The target is a reactive intermediate/imine deaminase from a Candidatus Saccharibacteria bacterium, possibly a single domain of the protein. Its site is a mostly helical surface, rich in polar and charged side chains, and the binder is a 112-residue nanobody.

Target sequence: MTTQTFGPYSPIRQAGNTYYISGQVGVDPETKQAPADIASQTKQVMRNMQTVLAEAGLQLSDVVKVGIMLRDMADFTIVNETYQTYFEPPRPARSTVAVRELPRVGGENPILVEIEAIAHKSDAGGAQ

Starting nanobody: EVQLVESGGGLVQAGGSLRLSCVASGIAISEAFLAWYRQPPGNERDWVATIIDDNTAIADSVKGRFTVSRDNAKNTLYLQMNSLEPEDTATYYCWDLSRKIWGQGTLVTVSS

Co-folded model of the target and the binder:
């Protein structure tokens, strides 16, 4: 598997049973473009997150904390509508902020959302 | 031009079932980001269910009674409503999250 990055960092780092997933942006790894709208970018972020997790043998259900960075807080509701389809309760703990800018890596479209995560895997393989 | 057209509403007794349809034109529903909302009389629109690809989310108030699905061949989003209660009386709307487009709505009335 090839995991996309846009600079000098790891997509995922393990420390004990805890995994730190770098901020994912809504860039399609095949086209190298981000879609124009916030809902499509959020979907692509979640797909990219799943790819990174899978390389470490993890699933979204292993995620315990999420940080969301938005270009504009006006997108909060649509991001939530999209995001909520990816997590069954209990959902990860979460913070959400608006930021001045996000990385200019979306090709023709600006990056509107970035999501980072922390995952945890039990030693005994217990489900969360 | 993208359009969403709901149908299947009507009068039903409590405990009954209905299936609502939302037919899309101008887009492929397989690529759309779709949700159901409802507006009870005299109230604001409330979220009911969302489907994106094969992922779904259902509002707590209807979880276990309502399911959302789609048929890509018919370009149609569905809301299956079981064990209907008078509180489910509302106009039900189809919503495209990415294009920010509403359908016209279909009225569901649940009698006691």

Residues are numbered sequentially along each chain, without an antibody numbering scheme. All structures and outcomes here are computed predictions, not experimental measurements of affinity. Each step makes one or more swaps in the nanobody and is compared with the parent, the best design up to that point.

Step 1 is p.Phe33Tyr in CDR1, where the phenylalanine rests against target Ala39, Ser40 and Lys43. The swap is disfavored by the calculation. No reliable pose emerges, so new contacts cannot be read, but the added hydroxyl may lengthen a ring that already has little room.

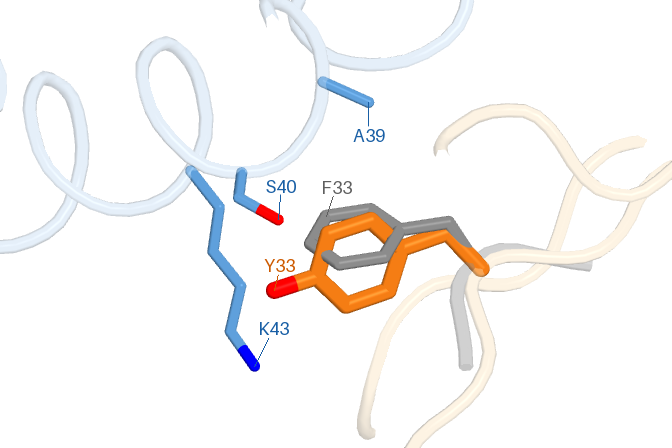
The p.Phe33Tyr swap beside target Ala39, Ser40 and Lys43, with the old side chain gray, the new one orange and target residues blue. Here and below, any dashes link polar atoms that lie close in one sampled model; only those that persist from model to model count as bonds in the text.

Step 2 combines p.Phe33Tyr + p.Asp53Val + p.Leu97Ala. Besides Phe33, it replaces CDR2 Asp53, which forms a salt bridge with target Lys43, and CDR3 Leu97, which lies against target Glu81. The modelled interaction gets much weaker, and the binder's placement becomes uncertain. Losing a charge pair and shortening the leucine could both add to the tyrosine's cost.

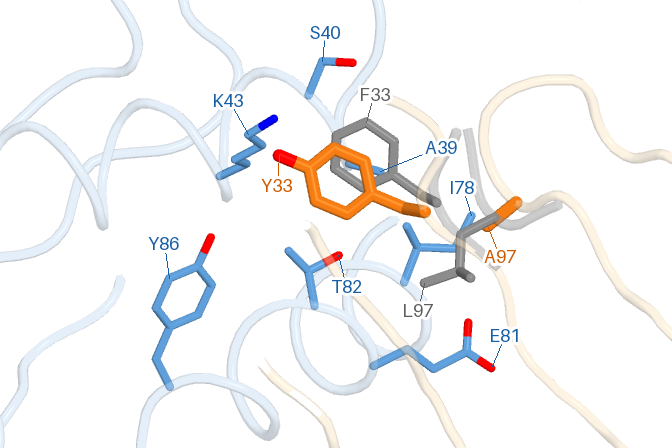
The p.Phe33Tyr and p.Leu97Ala swaps, overlaid on the parent's pose, near target Ala39, Lys43, Ile78 and Glu81.

Step 3, p.Ala57Ser, adds a hydroxyl to a CDR2 residue whose methyl group meets target Gln84 and Thr85. This variant is predicted to bind more weakly. Its pose is too doubtful to interpret, though a hydroxyl that gives up water without finding a partner would be a plausible liability.

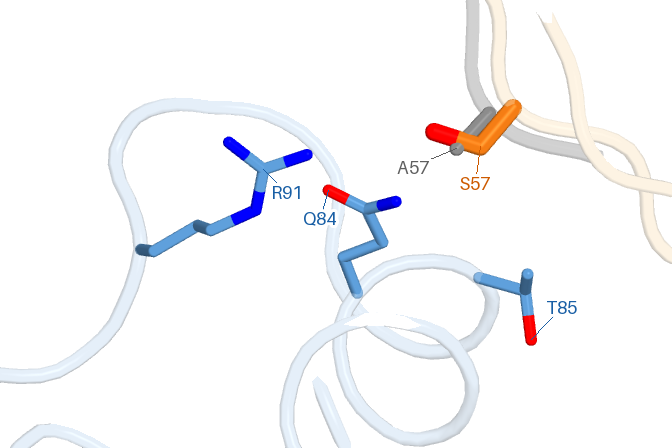
The p.Ala57Ser swap with target Gln84, Thr85 and Arg91.

In step 4, p.Lys100Asn replaces the CDR3 lysine that leans on target Ile78. The change is expected to hurt substantially, and the complex is no longer modelled with confidence. Lysine's long carbon chain can cover a hydrophobic neighbor in a way that asparagine cannot, although loss of the charge may also matter.

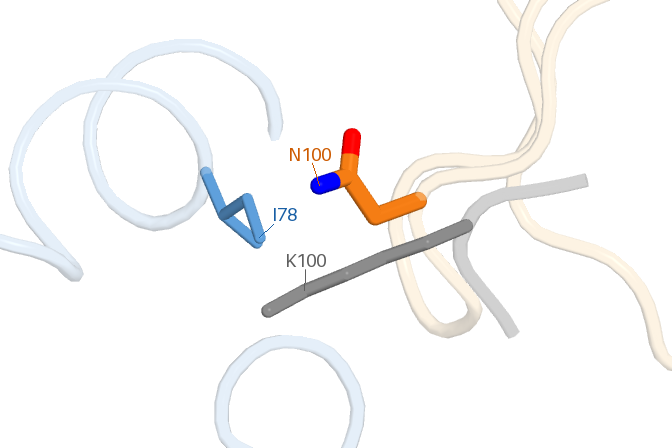
The p.Lys100Asn swap next to target Ile78.

Step 5 makes p.Phe33Ile + p.Leu97Asp + p.Ser98Pro. In the parent, Phe33 covers target Ala39, Ser40 and Lys43, Leu97 meets target Glu81, and CDR3 Ser98 only grazes target Asp37, Ala39 and Ser40. The calculation strongly disfavors the set and yields no dependable arrangement. Aspartate could repel Glu81 and proline could distort the loop, but no swap can be singled out.

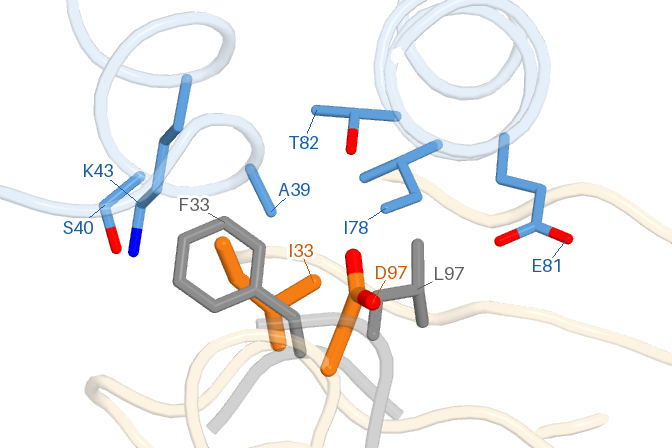
The p.Phe33Ile and p.Leu97Asp swaps among target Ala39, Lys43, Ile78 and Glu81.

Step 6 is p.Ser98Leu alone, at the serine that brushes target Asp37, Ala39 and Ser40. Predicted binding becomes far weaker. With no trustworthy pose the cause is open, but a branched, nonpolar side chain probably suits this polar edge poorly, since it cannot hydrogen-bond to either Asp37 or Ser40.

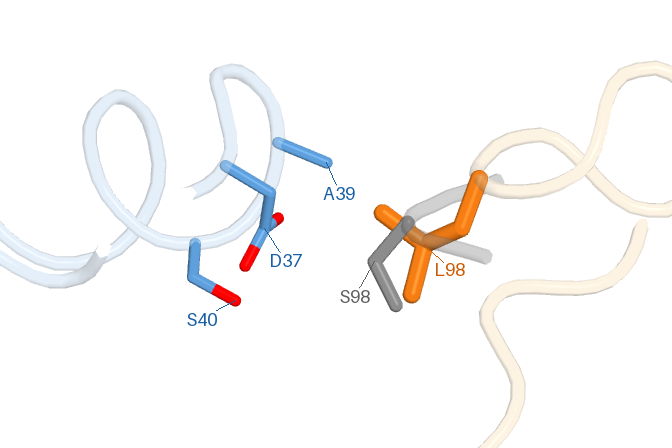
The p.Ser98Leu swap facing target Asp37, Ala39 and Ser40.

Step 7 introduces p.Phe33Tyr + p.Asp53Trp + p.Leu97Phe, replacing the residues that contact the target's Ala39–Lys43 stretch, pair with its Lys43 and touch its Glu81, respectively. The variant is predicted to bind much more weakly, and its docking is unresolved. It carries the already disfavored tyrosine and removes the salt bridge, so it says little about phenylalanine at position 97.

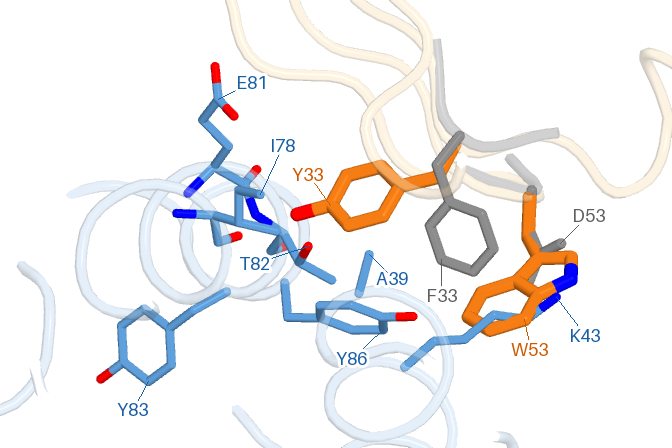
The p.Phe33Tyr and p.Asp53Trp swaps, superposed on the parent's pose, with target Ala39, Lys43, Thr82 and Tyr86.

Step 8 is p.Ile52Thr + p.Ala57Leu + p.Lys100Arg. CDR2 Ile52 sits on target Thr82 and Thr85, Ala57 on target Gln84 and Thr85, and Lys100 on target Ile78. Together the swaps are expected to hurt badly, leaving no credible model of the complex. Added polarity at position 52 or crowding at 57 could be responsible, and the arginine's own effect is unknown.

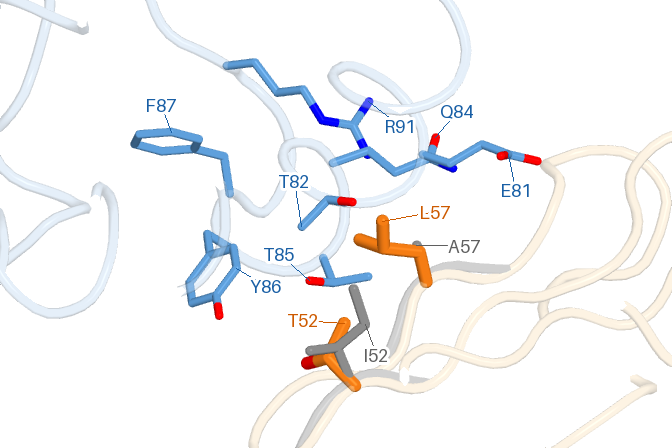
The p.Ala57Leu and p.Ile52Thr swaps, set onto the parent's pose, near target Thr82, Gln84, Thr85 and Tyr86.

Step 9, p.Ile52Ser, changes only the isoleucine that contacts target Thr82 and Thr85. The modelled interaction gets markedly weaker, and no pose can be assigned with assurance. Threonines offer methyl groups as well as hydroxyls, and serine likely lacks the nonpolar surface to fit against them.

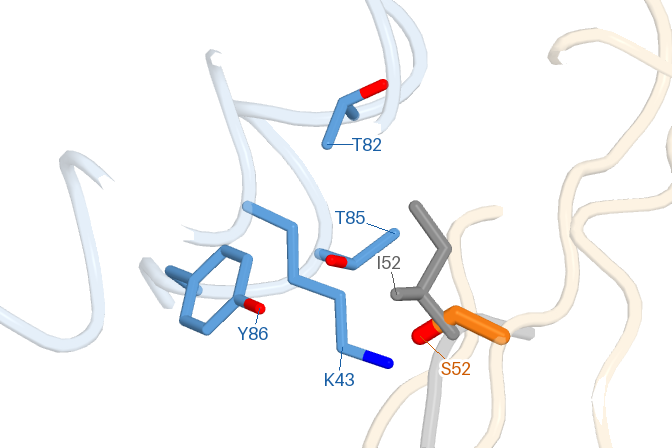
The p.Ile52Ser swap amid target Lys43, Thr82, Thr85 and Tyr86.

Step 10 applies p.Asp53Leu + p.Ser98Tyr + p.Lys100Leu. The outgoing residues supply the salt bridge to target Lys43, a light touch on target Asp37, Ala39 and Ser40, and contact with target Ile78. This combination is heavily disfavored by the calculation, with the binder's orientation left in doubt. Two charges disappear as a large ring arrives at the polar edge, and their effects cannot be separated.

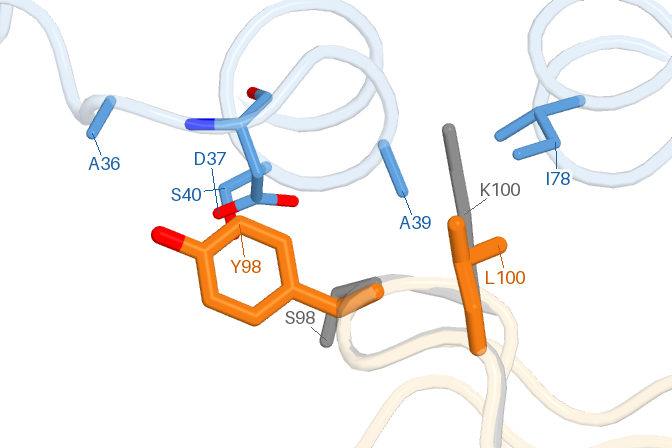
The p.Ser98Tyr and p.Lys100Leu swaps, placed on the parent's pose, beside target Asp37, Ala39, Ser40 and Ile78.

Step 11 makes p.Asp53Phe by itself, exchanging the partner of target Lys43 for an aromatic ring. The design is predicted to bind far more weakly and has no convincing pose. Every variant that removes Asp53 has fared poorly, which suggests that this basic part of the target needs a carboxylate, although the ring's bulk may contribute here.

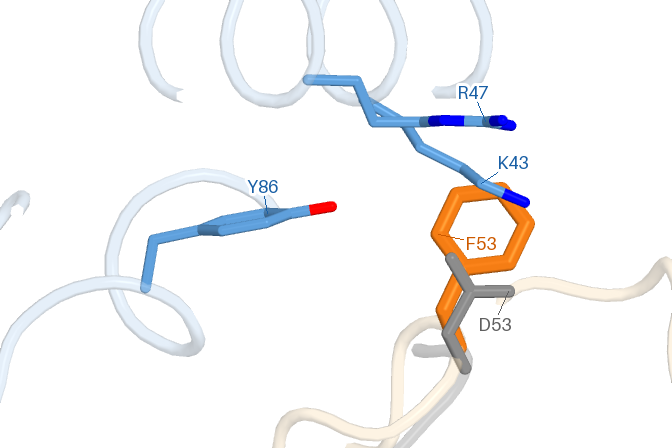
The p.Asp53Phe swap, overlaid on the parent's pose, with target Lys43, Arg47 and Tyr86.

Step 12 is p.Phe33Leu, at the ring lying over target Ala39, Ser40 and Lys43. The swap is favored by the calculation and gives the new parent. Leucine keeps contact with Ala39 and Lys43 but leaves Ser40, while binder Ser98 settles against target Asp37. A smaller aliphatic group may let the binder seat more closely, a reading consistent with the cost of tyrosine.

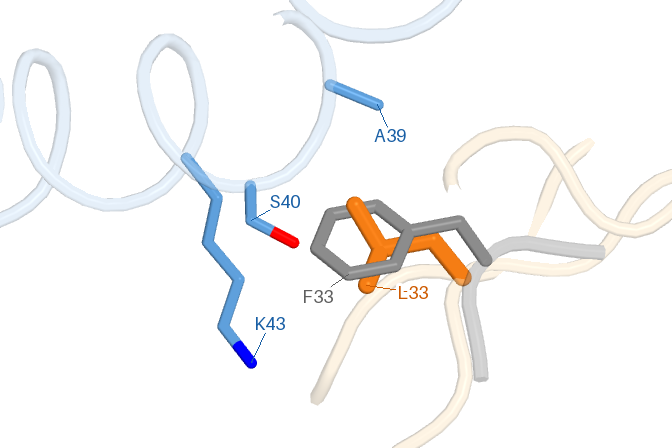
The p.Phe33Leu swap against target Ala39, Ser40 and Lys43.

Step 13 adds p.Leu97Tyr, replacing the leucine that touches target Glu81. The modelled interaction gets stronger, and the swap is carried forward. Tyrosine spreads across target Ala39, Ile78 and Thr82 and hydrogen-bonds to Glu81, so its mix of broad nonpolar surface and polar capacity likely suits this patch. The gain comes despite lost packing of binder Tyr37, Ile52 and Ser98 on target Glu81, Thr85 and Asp37, respectively, and a like-charge approach of binder Lys63 to target Arg91.

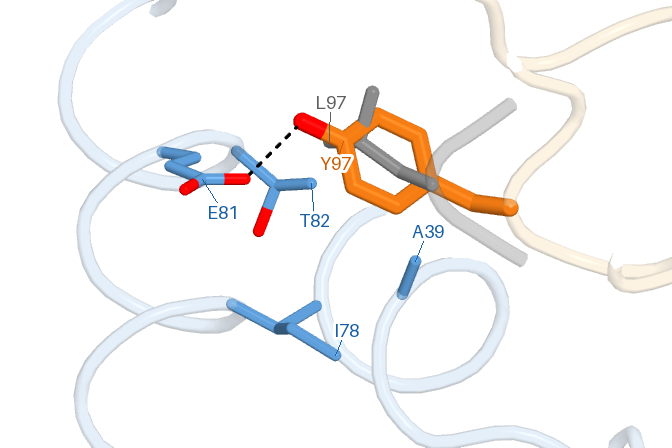
The p.Leu97Tyr swap among target Ala39, Ile78, Glu81 and Thr82.

Step 14 combines p.Leu33Met + p.Ile52Val + p.Ser98Gln. In the current parent, Leu33 contacts target Ala39, Ser40 and Lys43, Ile52 contacts target Lys43 and Thr82, and Ser98 skims target Asp37 and Ser40. The variant is predicted to bind more tightly and becomes the parent. Methionine lies on Ala39 and Lys43 and reaches Thr82, valine retains the isoleucine's partners, and glutamine rests on Asp37 while hydrogen-bonding to Ser40. Binder Tyr37 regains its packing on target Glu81, while Tyr97 leaves target Ala39. The amide plausibly fits the polar edge better than leucine does, but the credit belongs to the three swaps jointly.

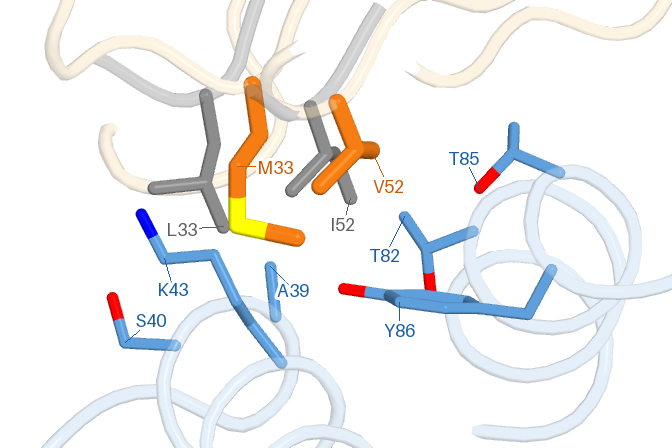
The p.Leu33Met and p.Ile52Val swaps with target Ala39, Lys43, Thr82 and Thr85.

In step 15, p.Ala57Thr enlarges the alanine that meets target Gln84 and Thr85. The swap is expected to hurt and is not kept. Threonine touches Gln84 but loses Thr85, and binder Tyr37 no longer packs against target Glu81. Taken with the serine result, this suggests a snug spot where extra size or polarity disturbs the fit.

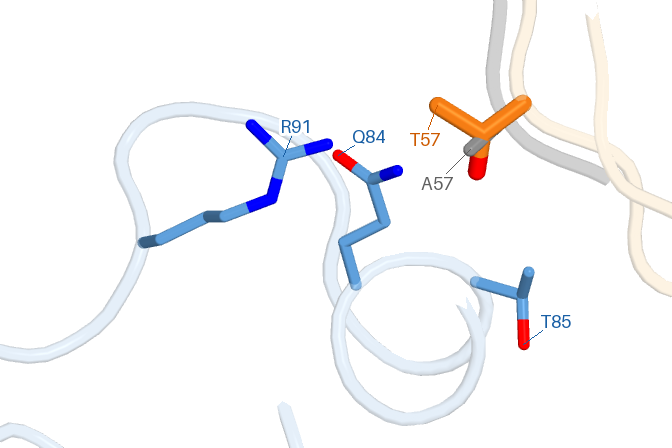
The p.Ala57Thr swap beside target Gln84, Thr85 and Arg91.

Step 16, p.Tyr97Ser, removes the ring that covers target Ile78, Glu81 and Thr82 and the hydrogen bond to Glu81. The modelled interaction gets much weaker, so the parent stands. Serine makes only glancing contact with target Ala39, Ile78 and Glu81. Around that glutamate, binder Trp95 gains a hydrogen bond and Thr50 gains packing as Trp47 loses it, while binder Val52 reaches target Tyr86. These adjustments apparently cannot replace the tyrosine's reach and surface.

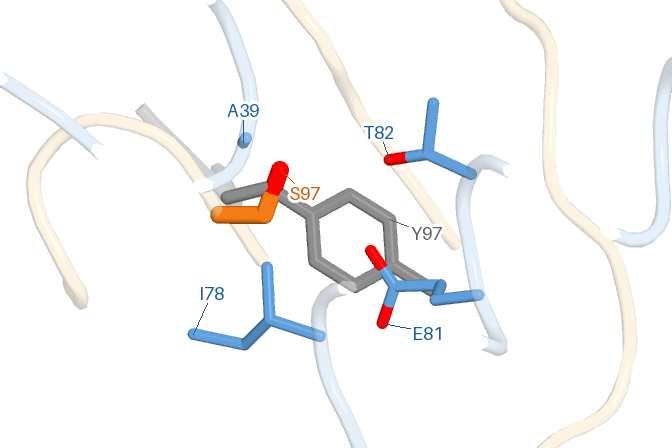
The p.Tyr97Ser swap near target Ala39, Ile78, Glu81 and Thr82.

The best design overall comes from step 14 and differs from the start by p.Phe33Met + p.Ile52Val + p.Leu97Tyr + p.Ser98Gln. It is predicted to bind far more tightly than the starting nanobody, and its interface is modelled with confidence.

Final nanobody: EVQLVESGGGLVQAGGSLRLSCVASGIAISEAMLAWYRQPPGNERDWVATIVDDNTAIADSVKGRFTVSRDNAKNTLYLQMNSLEPEDTATYYCWDYQRKIWGQGTLVTVSS

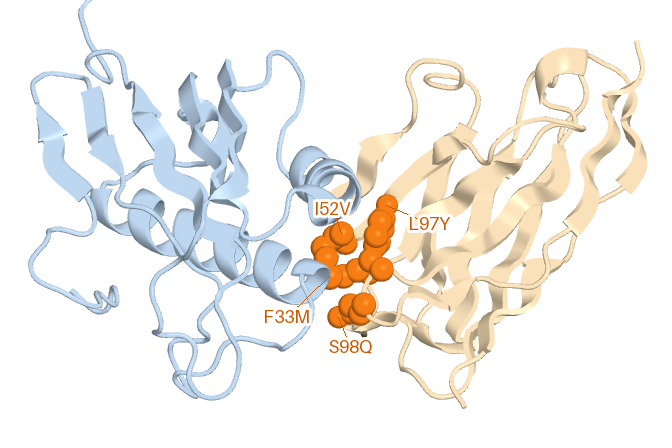
The whole final complex, with the target pale blue, the binder pale orange and side chains that differ from the start as orange spheres.

Against this target, the predictions favor tyrosine at binder position 97, covering target Ile78 and Thr82 and hydrogen-bonding to Glu81, which framework Tyr37 and Trp47 also engage. They favor aspartate at 53, paired in the final model with target Lys43 and Arg47. Position 33 does best with leucine or methionine over target Ala39 and Lys43, and position 52 with isoleucine or valine against target Thr82. Alanine is preferred at 57, facing target Gln84 and Thr85, with binder Thr50 and Asn55 also touching Thr85. At 98, serine or glutamine suits target Asp37 and Ser40, though glutamine, like Met33 and Val52, is supported only in combination.

The calculations argue against tyrosine at binder position 33, serine at 52 or 97, loss of the acid at 53, serine or threonine at 57, and leucine at 98. They also favor keeping Lys100 over asparagine, although the final contacts do not explain why. Overall, the favored binder lays well-sized nonpolar groups along the target's helices and meets its charged and polar residues with matching partners.